# Editing a minibinder against a resolvase HTH domain-containing protein

The target, a resolvase HTH domain-containing protein from Ligilactobacillus (possibly one domain of it): MYEKGFAYLLQGEHEKVIYGVLKHLHVSRQNPDYEDLVVEGQLVFAQAFCMYCESHAIVKEAEVMPYLYQKIKWRLLDVLRKKTCLKQRQCSLPATEEMLWAKEESDFDDLATGDLLARLWEKCTLNEQNFLALRLNSDISVAEIAKLLAVSRKTVYKYKGSILKKYKAL

The starting design, a 69-residue minibinder: MTPEQIIKKIVREAYRAGQHRPYTHALAEALREMRKEGLITEEDAREMLYYFLYYMLGPAAELEADDAQ

Structure prediction before any mutation:
């Protein structure tokens, strides 16, 4: 299924699009998740390329590469959001793998101990979660986040207001 | 310094360093430890975390505004 997509990934310098997305999202090479994010980008590249070929008879690099960039960007944003939400660690940890509110506390067994940010995350809409993840996991400005989410800066500040209101209600 | 002023200063430093993620984790862990040790109340920790979100989710221009002290 994905064989043509991986062949295209290895052609020329196409793989650089993945690194370009990671740079745009301000993901450091020192991030412990960096290699996992590269692998995820490679999978999305292959998948999206094959989907593009199913809907387009002719593949023009000038058209497909912006499409792939966008697909990789949205998938890596989603992965960053899930890592913010998901991981639990019990030993000395790299800060970038363990977001405050994303910890699952299996060995400490008590989410009721008052992890306010985890509770806040659960109350947020998908759009609010994307804003939080981008802002707290990368160095992207609010204006850049608005562009990435395809909303106005005013809408992003509405997300801020909603998030803060939900925090106060905890 | 008030809890707001302290947190604003920390977030300003994080922006100037261009590294939000290490400061997020370090601050959250520090607040948790201080509450656990009784150095701040639960209400203080809630207030400090509120201002952390307030400044982290807002524009950089608010961080450069002069503080009344």
């Amino acid at each position: 299924m994905y064989e043509k997509g991986f062949a295209y990934l290895l052609q020329g310098e196409h793989e650089k699009v993945i690194y370009g997305v990671l740079k745009h999202l301000h993901v450091s090479r020192q991030n412990p998740d960096y290699e996992d994010l590269v692998v995820e980008g490679q999978l999305v590249f292959a998948q999206a390329f094959c989907m593009y070929c199913e809907s387009h008879a002719i593949v023009k690099e000038a058209e497909v590469m912006p499409y792939l960039y966008q697909k990789i960007k949205w998938r890596l944003l989603d992965v960053l959001r899930k890592k913010t939400c998901l991981k639990q660690r019990q030993c000395s940890l790299p800060a970038t793998e363990e977001m405050l509110w994303a910890k699952e506390e299996s060995d400490f067994d008590d989410l009721a101990t008052g992890d306010l940010l985890a509770r806040l995350w659960e109350k947020c809409t998908l759009n609010e979660q994307n804003f939080l993840a981008l802002r707290l996991n990368s160095d992207i400005s609010v204006a850049e986040i608005a562009k990435l989410l395809a909303v106005s800066r005013k809408t992003v500040y509405k997300y801020k207001g909603s998030i803060l209101k939900k925090y106060k209600a905890l | 310094m008030t809890p707001e002023q302290i947190i604003k200063k920390i977030v300003r430093e994080a922006y100037r360093a261009g590294q939000h993620r290490p400061y997020t984790h370090a601050l959250a862990e520090a607040l948790r430890e201080m509450r656990k040790e009784g150095l701040i109340t639960e209400e203080d920790a809630r207030e400090m975390l509120y201002y952390f979100l307030y400044y982290m989710l807002g524009p950089a221009a608010e961080l450069e505004a002069d503080d009344a002290q």

The site is a largely helical surface where target Leu117, Phe131, Leu132, Leu136, Ile163, Leu164 and Tyr167 offer nonpolar packing beside the charged Arg135, Asp139 and Lys160. The binder lays helix 3 across it, while the start of helix 2 hydrogen-bonds to the target stretch from Arg135 to Asp139.

All structures and outcomes here are computed predictions, unverified by measurement. Every edit is made to the binder's current lead, initially the starting design. Residues numbered above 69 are the target's, and lower numbers are the binder's unless marked otherwise.

1. The first design combines Gly18→Lys, Phe52→Tyr and Leu53→Ala. Gly18, in a loop, grazes Asp139; on helix 3, Phe52 grazes Leu136 and Leu53 rests against Leu117 and Tyr167. If these edits are made, binding is predicted to be far poorer. No reliable pose emerges. Alanine probably leaves a hole in the nonpolar interface, though the other edits may share the blame.

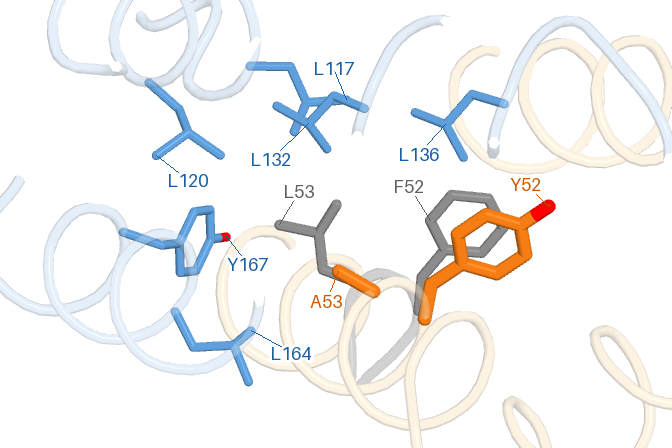
Leu53→Ala and Phe52→Tyr overlaid near Leu117, Leu136 and Tyr167, with old side chains gray, new ones orange and target residues blue. Only one of the repeated predictions is pictured each time, with dashes for its possible hydrogen bonds; the text counts only contacts that most of the models share.

2. This design makes Arg21→His, Leu57→Gln and Glu62→Gln. Arg21 contacts Asn137, Leu57 nestles among Phe131, Leu132, Arg135, Lys160 and Ile163, and Glu62 on helix 4 forms a salt bridge with Lys160. The predicted verdict on binding: greatly worsened. The binder cannot be placed with confidence. Putting a polar amide in a greasy pocket is a plausible cost, as is removing the salt bridge.

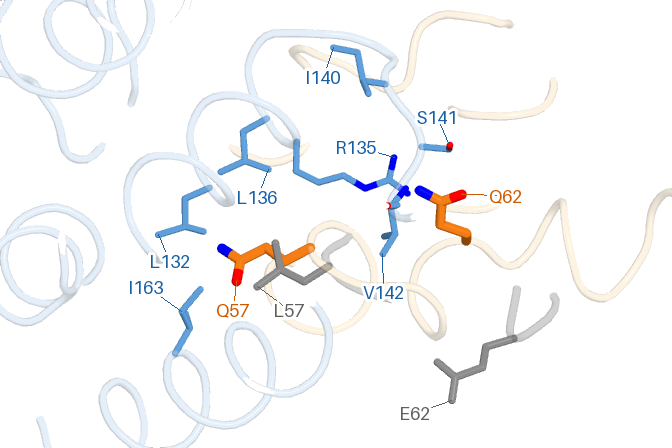
Leu57→Gln and Glu62→Gln overlaid near target Leu132, Arg135 and Ile163.

3. Ala45→Tyr, Leu53→Met and Tyr54→Phe all lie on helix 3. Ala45 skims Tyr167, Leu53 meets Leu117 and Tyr167, and Tyr54 lies against Lys160 and Leu164. Engineered into the current lead, the edits loosen predicted binding. Tyr45 reaches Leu116, Met53 adds Leu120 and Phe54 keeps the old contacts, but the binder shifts and Tyr15 stops packing against Arg135. The added bulk may disturb an already snug fit.

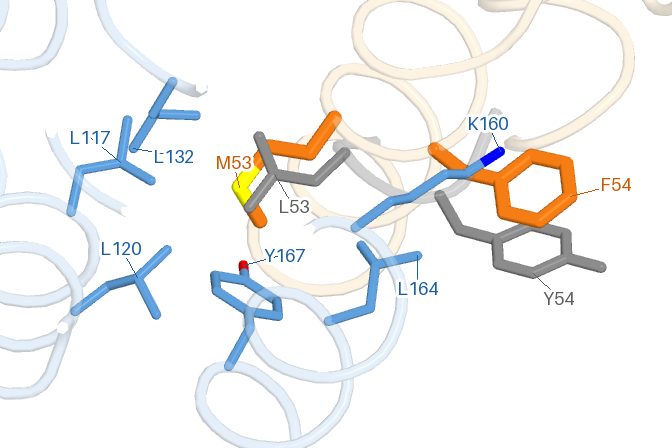
Leu53→Met and Tyr54→Phe with target Leu117, Leu120, Lys160 and Leu164.

4. Next come His20→Lys and Gly58→Ser. His20, on helix 2, hydrogen-bonds to the backbones of Arg135 and Ser138 and, through its own backbone, to Asp139. Gly58, just past helix 3, makes only glancing contacts. In the modelled complex, this variant binds more favorably and becomes the current lead. Lys20 forms a salt bridge with Asp139, leans on Leu136 and keeps the Ser138 bond. Ser58 bonds to Lys160 and, by its backbone, to Arg135, while Tyr54 loses its backbone bond to Lys160. Either set of new polar contacts could explain the gain.

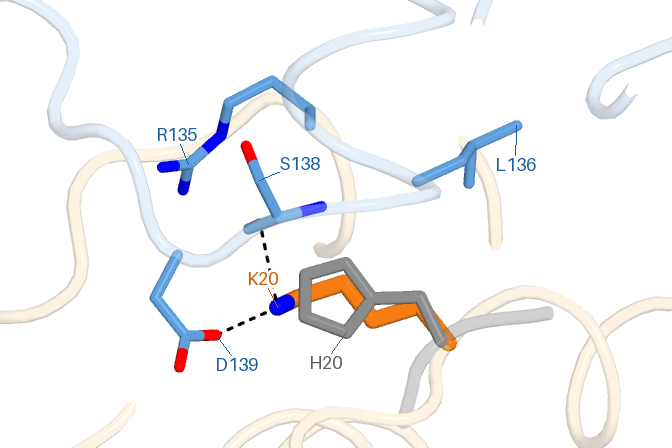
His20→Lys with target Arg135, Leu136, Ser138 and Asp139.

5. This design makes Tyr15→Ile, Lys20→Asn and Glu37→Arg. Tyr15, on helix 1, packs against and hydrogen-bonds to Arg135, Lys20 pairs with Asp139, and Glu37 has no lasting target contact. Relative to the current lead, the edits strengthen the predicted association, and all are carried forward. Ile15 still packs against Arg135. Asn20 gives up the salt bridge for the hydrogen bonds histidine had, and in the shifted pose Arg21 gains packing on Asn137 and Leu49 on Leu116. A short amide may suit this exposed target backbone, though its contribution is not isolated.

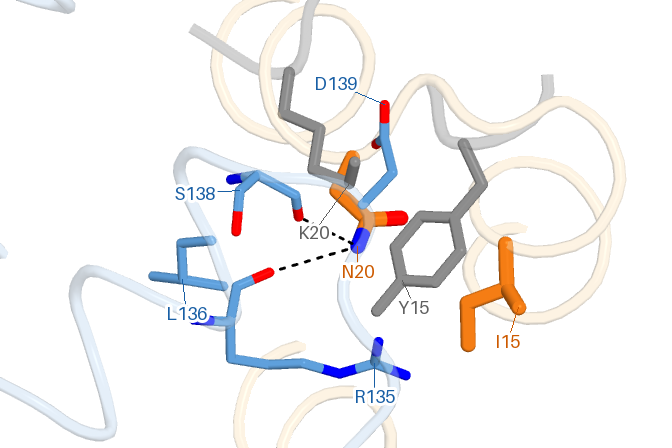
Lys20→Asn and Tyr15→Ile with target Arg135, Ser138 and Asp139.

6. Gly18→Arg, Lys36→Arg and Met56→Tyr come together. Gly18 brushes Asp139, Lys36 has no steady target partner, and Met56 on helix 3 rests on Leu136 while its backbone bonds to Arg135. Status of these edits: predicted affinity sharply diminished. There is no dependable pose to inspect. A rigid ring may not fit where methionine bends, or the loop may need glycine's flexibility.

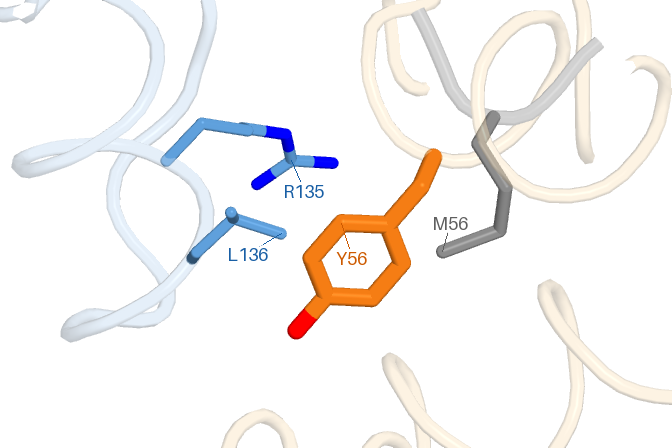
Met56→Tyr with target Arg135 and Leu136.

7. The edits are Glu29→Leu, Arg46→Ile and Tyr54→Trp. Glu29 makes no stable target contact. Arg46, on helix 3, lies along Leu116 near the like-charged Arg119, and Tyr54 covers Lys160 and Leu164. With these edits, binding is expected to be much poorer. No trustworthy pose results. Any relief of charge repulsion seems outweighed, perhaps by tryptophan's bulk or by a β-branched isoleucine in the helix.

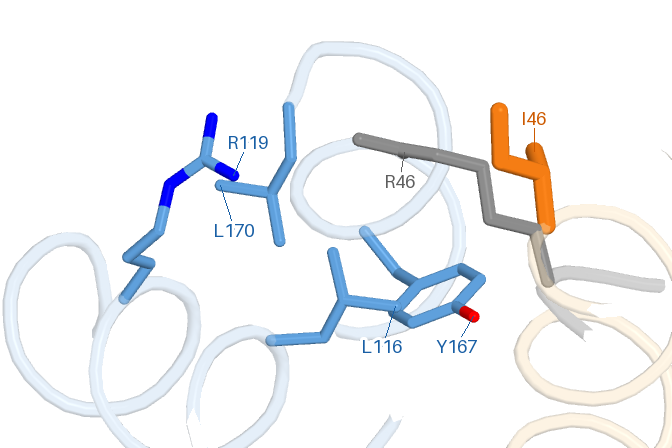
Arg46→Ile overlaid near target Leu116, Arg119, Tyr167 and Leu170.

8. Tyr50→Ile and Met56→Glu both alter helix 3. Tyr50 spans Leu164, Tyr167 and Lys168, and Met56 sits against Leu136. The computed verdict on binding: much worse. The binder's placement becomes uncertain. Isoleucine probably cannot cover the ring's footprint, and glutamate would press a charge against a leucine.

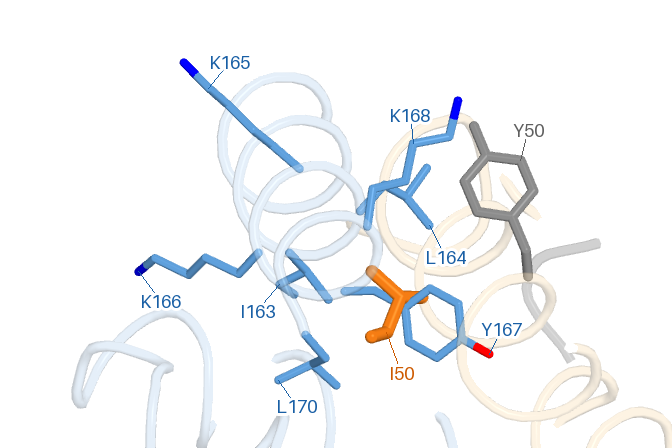
Tyr50→Ile overlaid near target Leu164, Tyr167 and Lys168.

9. This design pairs Ile15→Thr with Gln19→Met. Ile15 packs against Arg135, and the backbone of loop residue Gln19 bonds to Asp139. Built into the current lead, the pair loosens modelled binding. Thr15 hydrogen-bonds to Arg135, but Met19 holds no steady contact and Leu31 comes away from Thr113. The new bond apparently does not repay what is lost.

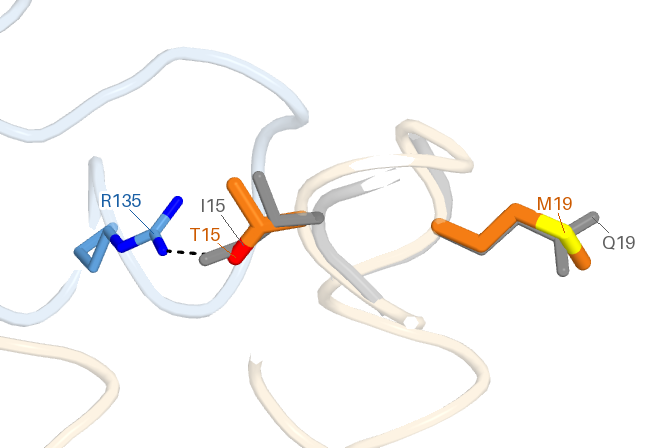
Ile15→Thr and Gln19→Met with target Arg135.

10. Here the edits are Gly18→Asn, Leu57→Phe and Pro59→Ile. Gly18 grazes Asp139, Leu57 fills the pocket around Phe131, Leu132 and Ile163, and loop residue Pro59 rests on Tyr157. In the modelled complex, the variant binds far less favorably than the current lead. The pose moves: Asn18 meets Asp139, Phe57 keeps leucine's neighbors, and Ile59 only skims the target. The contacts do not clearly explain so large a loss, though the ring may crowd the pocket.

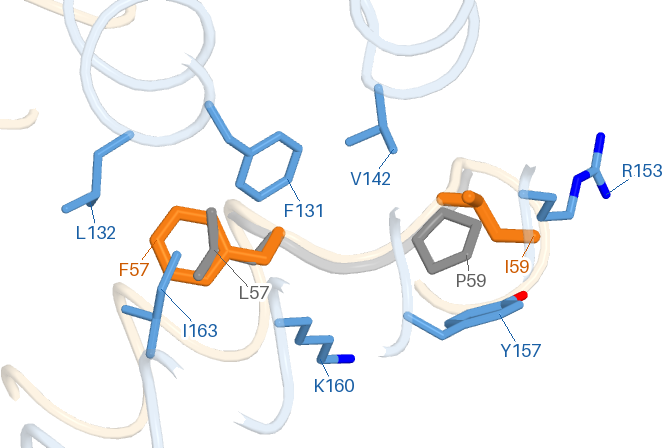
Leu57→Phe and Pro59→Ile with target Phe131, Leu132, Tyr157 and Ile163.

11. This design makes Pro22→Arg, Ala28→Leu and Pro59→Gly. On helix 2, Pro22 has no lasting target contact and Ala28 bonds through its backbone to Thr113; Pro59 leans on Tyr157. The edits strengthen the predicted association, and the design becomes the current lead. Leu28 packs against Leu117, the Gly59 backbone bonds to Tyr157, and Thr24 gains a bond to the Leu136 backbone as the pose shifts. Arg22 finds no steady partner. Leucine plausibly extends the nonpolar interface while glycine lets the loop adjust, but neither can be credited alone.

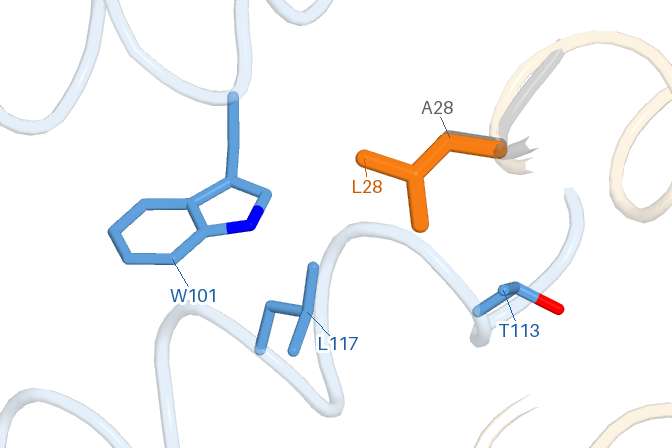
Ala28→Leu with target Trp101, Thr113 and Leu117.

12. Arg21→Asn accompanies two reversions, Arg22→Pro and Ser58→Gly. Arg21 shares a backbone bond with Leu136 and packs against Asn137, Arg22 lacks a stable contact, and Ser58 bonds to Lys160. Status of this design: predicted affinity diminished. Asn21 adds a bond to Asn137 and Tyr54 regains its backbone bond to Lys160, but the serine's bond is gone, and Gln19 and Asn20 lose theirs to Asp139. Those losses probably outweigh the gains.

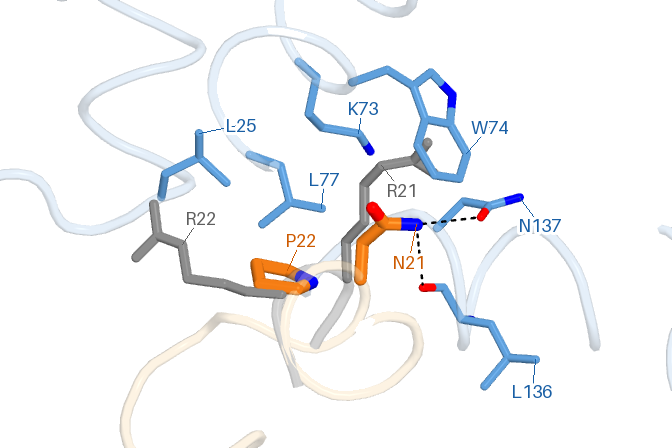
Arg21→Asn and Arg22→Pro with the target's Trp74, Leu136 and Asn137.

13. Gln19→Leu and Leu39→Asp both fall in loops. Gln19 makes its backbone bond to Asp139, while Leu39 has no regular target contact. If both edits are made, binding is predicted to be poorer. The binder shifts, bringing Leu19 against target Asp36 and Leu28 against Phe108. Trading a hydrogen bond for a greasy contact with an acidic residue is likely a poor exchange.

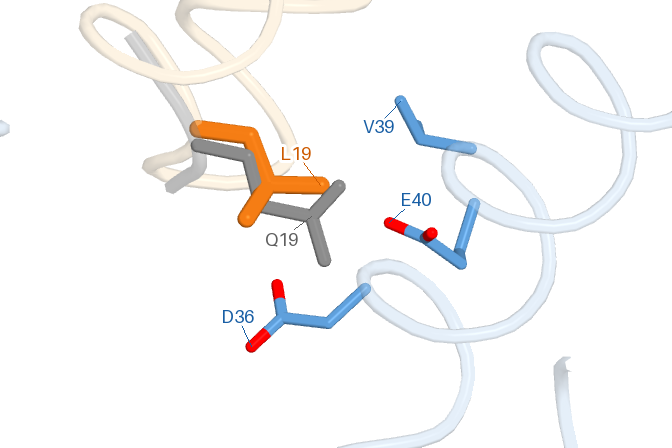
Gln19→Leu with the target's Asp36, Val39 and Glu40.

14. Asn20→Met and Arg32→Asp alter helix 2. Asn20 bonds to Arg135, Ser138 and Asp139, and Arg32 just reaches Gly114. The predicted verdict on binding: about steady, so the current lead stays. Met20 rests on Leu136, Asp32 bonds to the Ala112 backbone, and helix 2 gains packing on Phe108 and Leu111, while Ile15, Gln19 and Thr24 lose contacts. One set of contacts seems to compensate for the other.

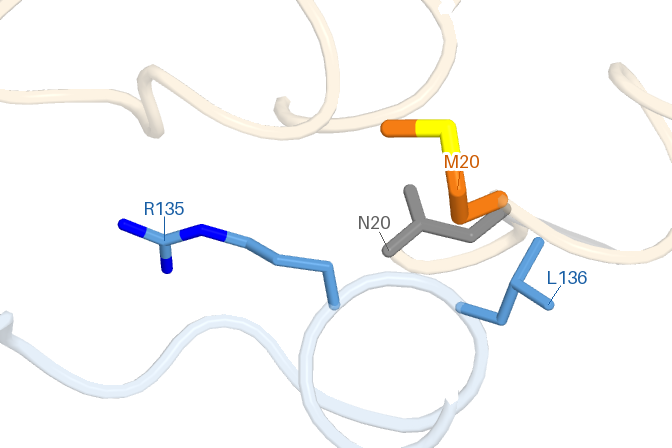
Asn20→Met with target Arg135 and Leu136.

15. This design makes Gln19→Thr, Glu29→Phe and Leu39→His. Of the old residues, only Gln19 consistently engages the target, at Asp139. Introduced into the current lead, the edits loosen computed binding. Thr19 merely brushes Asp139, and neither Phe29 nor His39 finds a steady partner. Thr24 loses its bond to Leu136 and Met56 its packing on Arg135, suggesting that the altered loop unsettles nearby contacts.

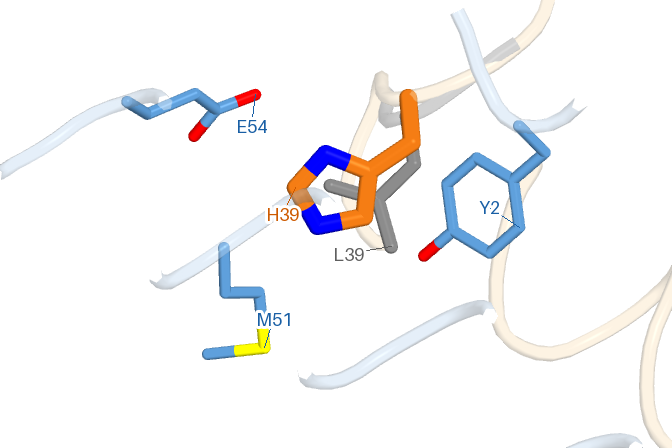
Leu39→His with the target's Tyr2, Met51 and Glu54.

16. The edits are Asn20→Asp and Leu28→Pro. Asn20 bonds along the stretch from Arg135 to Asp139, and Leu28 lies on Leu117. In the modelled complex, the variant binds much less favorably than the current lead. Asp20 gains a salt bridge with Arg135 but sits near the negative Asp139. Pro28 still meets Leu117, while Ile15, Gln19 and Arg21 lose contacts. Charge repulsion and a proline in mid-helix are both likely costs.

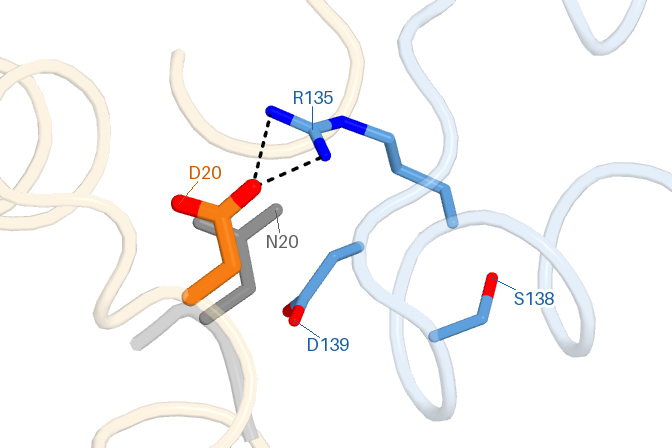
Asn20→Asp with target Arg135, Ser138 and Asp139.

17. This design combines Leu27→Met, Tyr50→Val and Ser58→Gln. Leu27 has no steady target contact, Tyr50 covers Leu164, Tyr167 and Lys168, and Ser58 bonds to Lys160. Relative to the current lead, the edits greatly weaken the predicted association. No reliable pose is found. As in design 8, a smaller, β-branched residue probably cannot replace the ring, though the other edits may contribute.

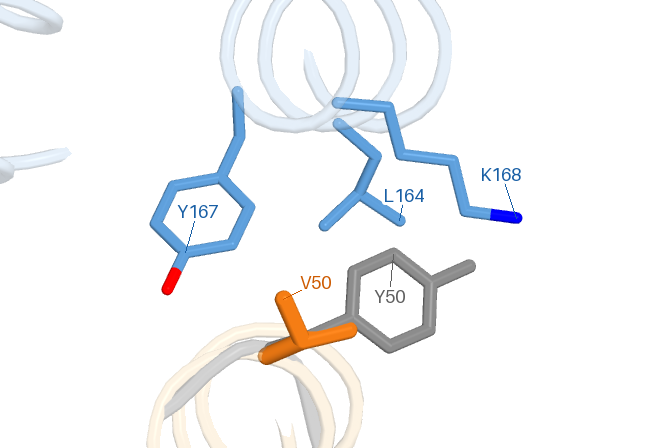
Tyr50→Val overlaid near target Leu164, Tyr167 and Lys168.

The overall best is design 11, predicted to bind far better than the start, with a confidently modelled interface. It carries Tyr15→Ile, His20→Asn, Pro22→Arg, Ala28→Leu, Glu37→Arg, Gly58→Ser and Pro59→Gly.

Its sequence: MTPEQIIKKIVREAIRAGQNRRYTHALLEALREMRKRGLITEEDAREMLYYFLYYMLSGAAELEADDAQ

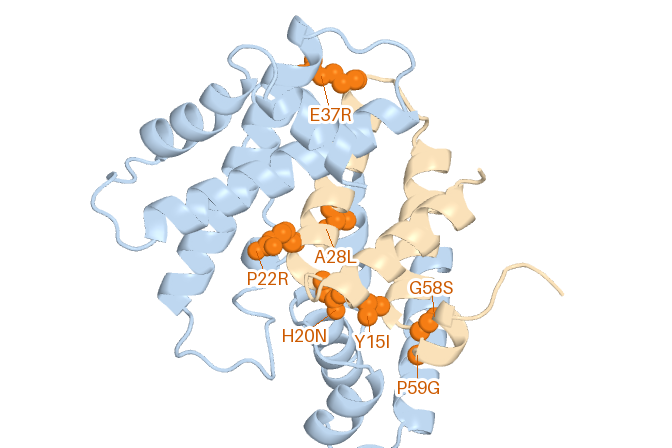
The final complex, with the target pale blue, the binder pale orange and side chains that differ from the start as orange spheres.

Because edits always come in groups, the preference at any one position is an inference. The predictions favor an intact nonpolar face on binder helix 3: leucines at 49 and 53 against target Leu117 and Tyr167, tyrosines at 50 and 54 over Leu164, flexible Met56 on Leu136, and Leu57 in the pocket by Phe131. Leu28 extends that face, and Ile15 packs against Arg135.

Around this core, they favor polar contacts: Gln19 and Asn20 along the target's Arg135 to Asp139 stretch, Ser58 and Glu62 at Lys160, and the Gly59 backbone at Tyr157. Position 20 has some latitude, as lysine and methionine also appear in designs that hold up. The predictions disfavor shrinking, enlarging or adding polarity to the helix 3 core, replacing Gly18 or Gln19, placing an acid beside target Asp139, and putting proline in the middle of helix 2.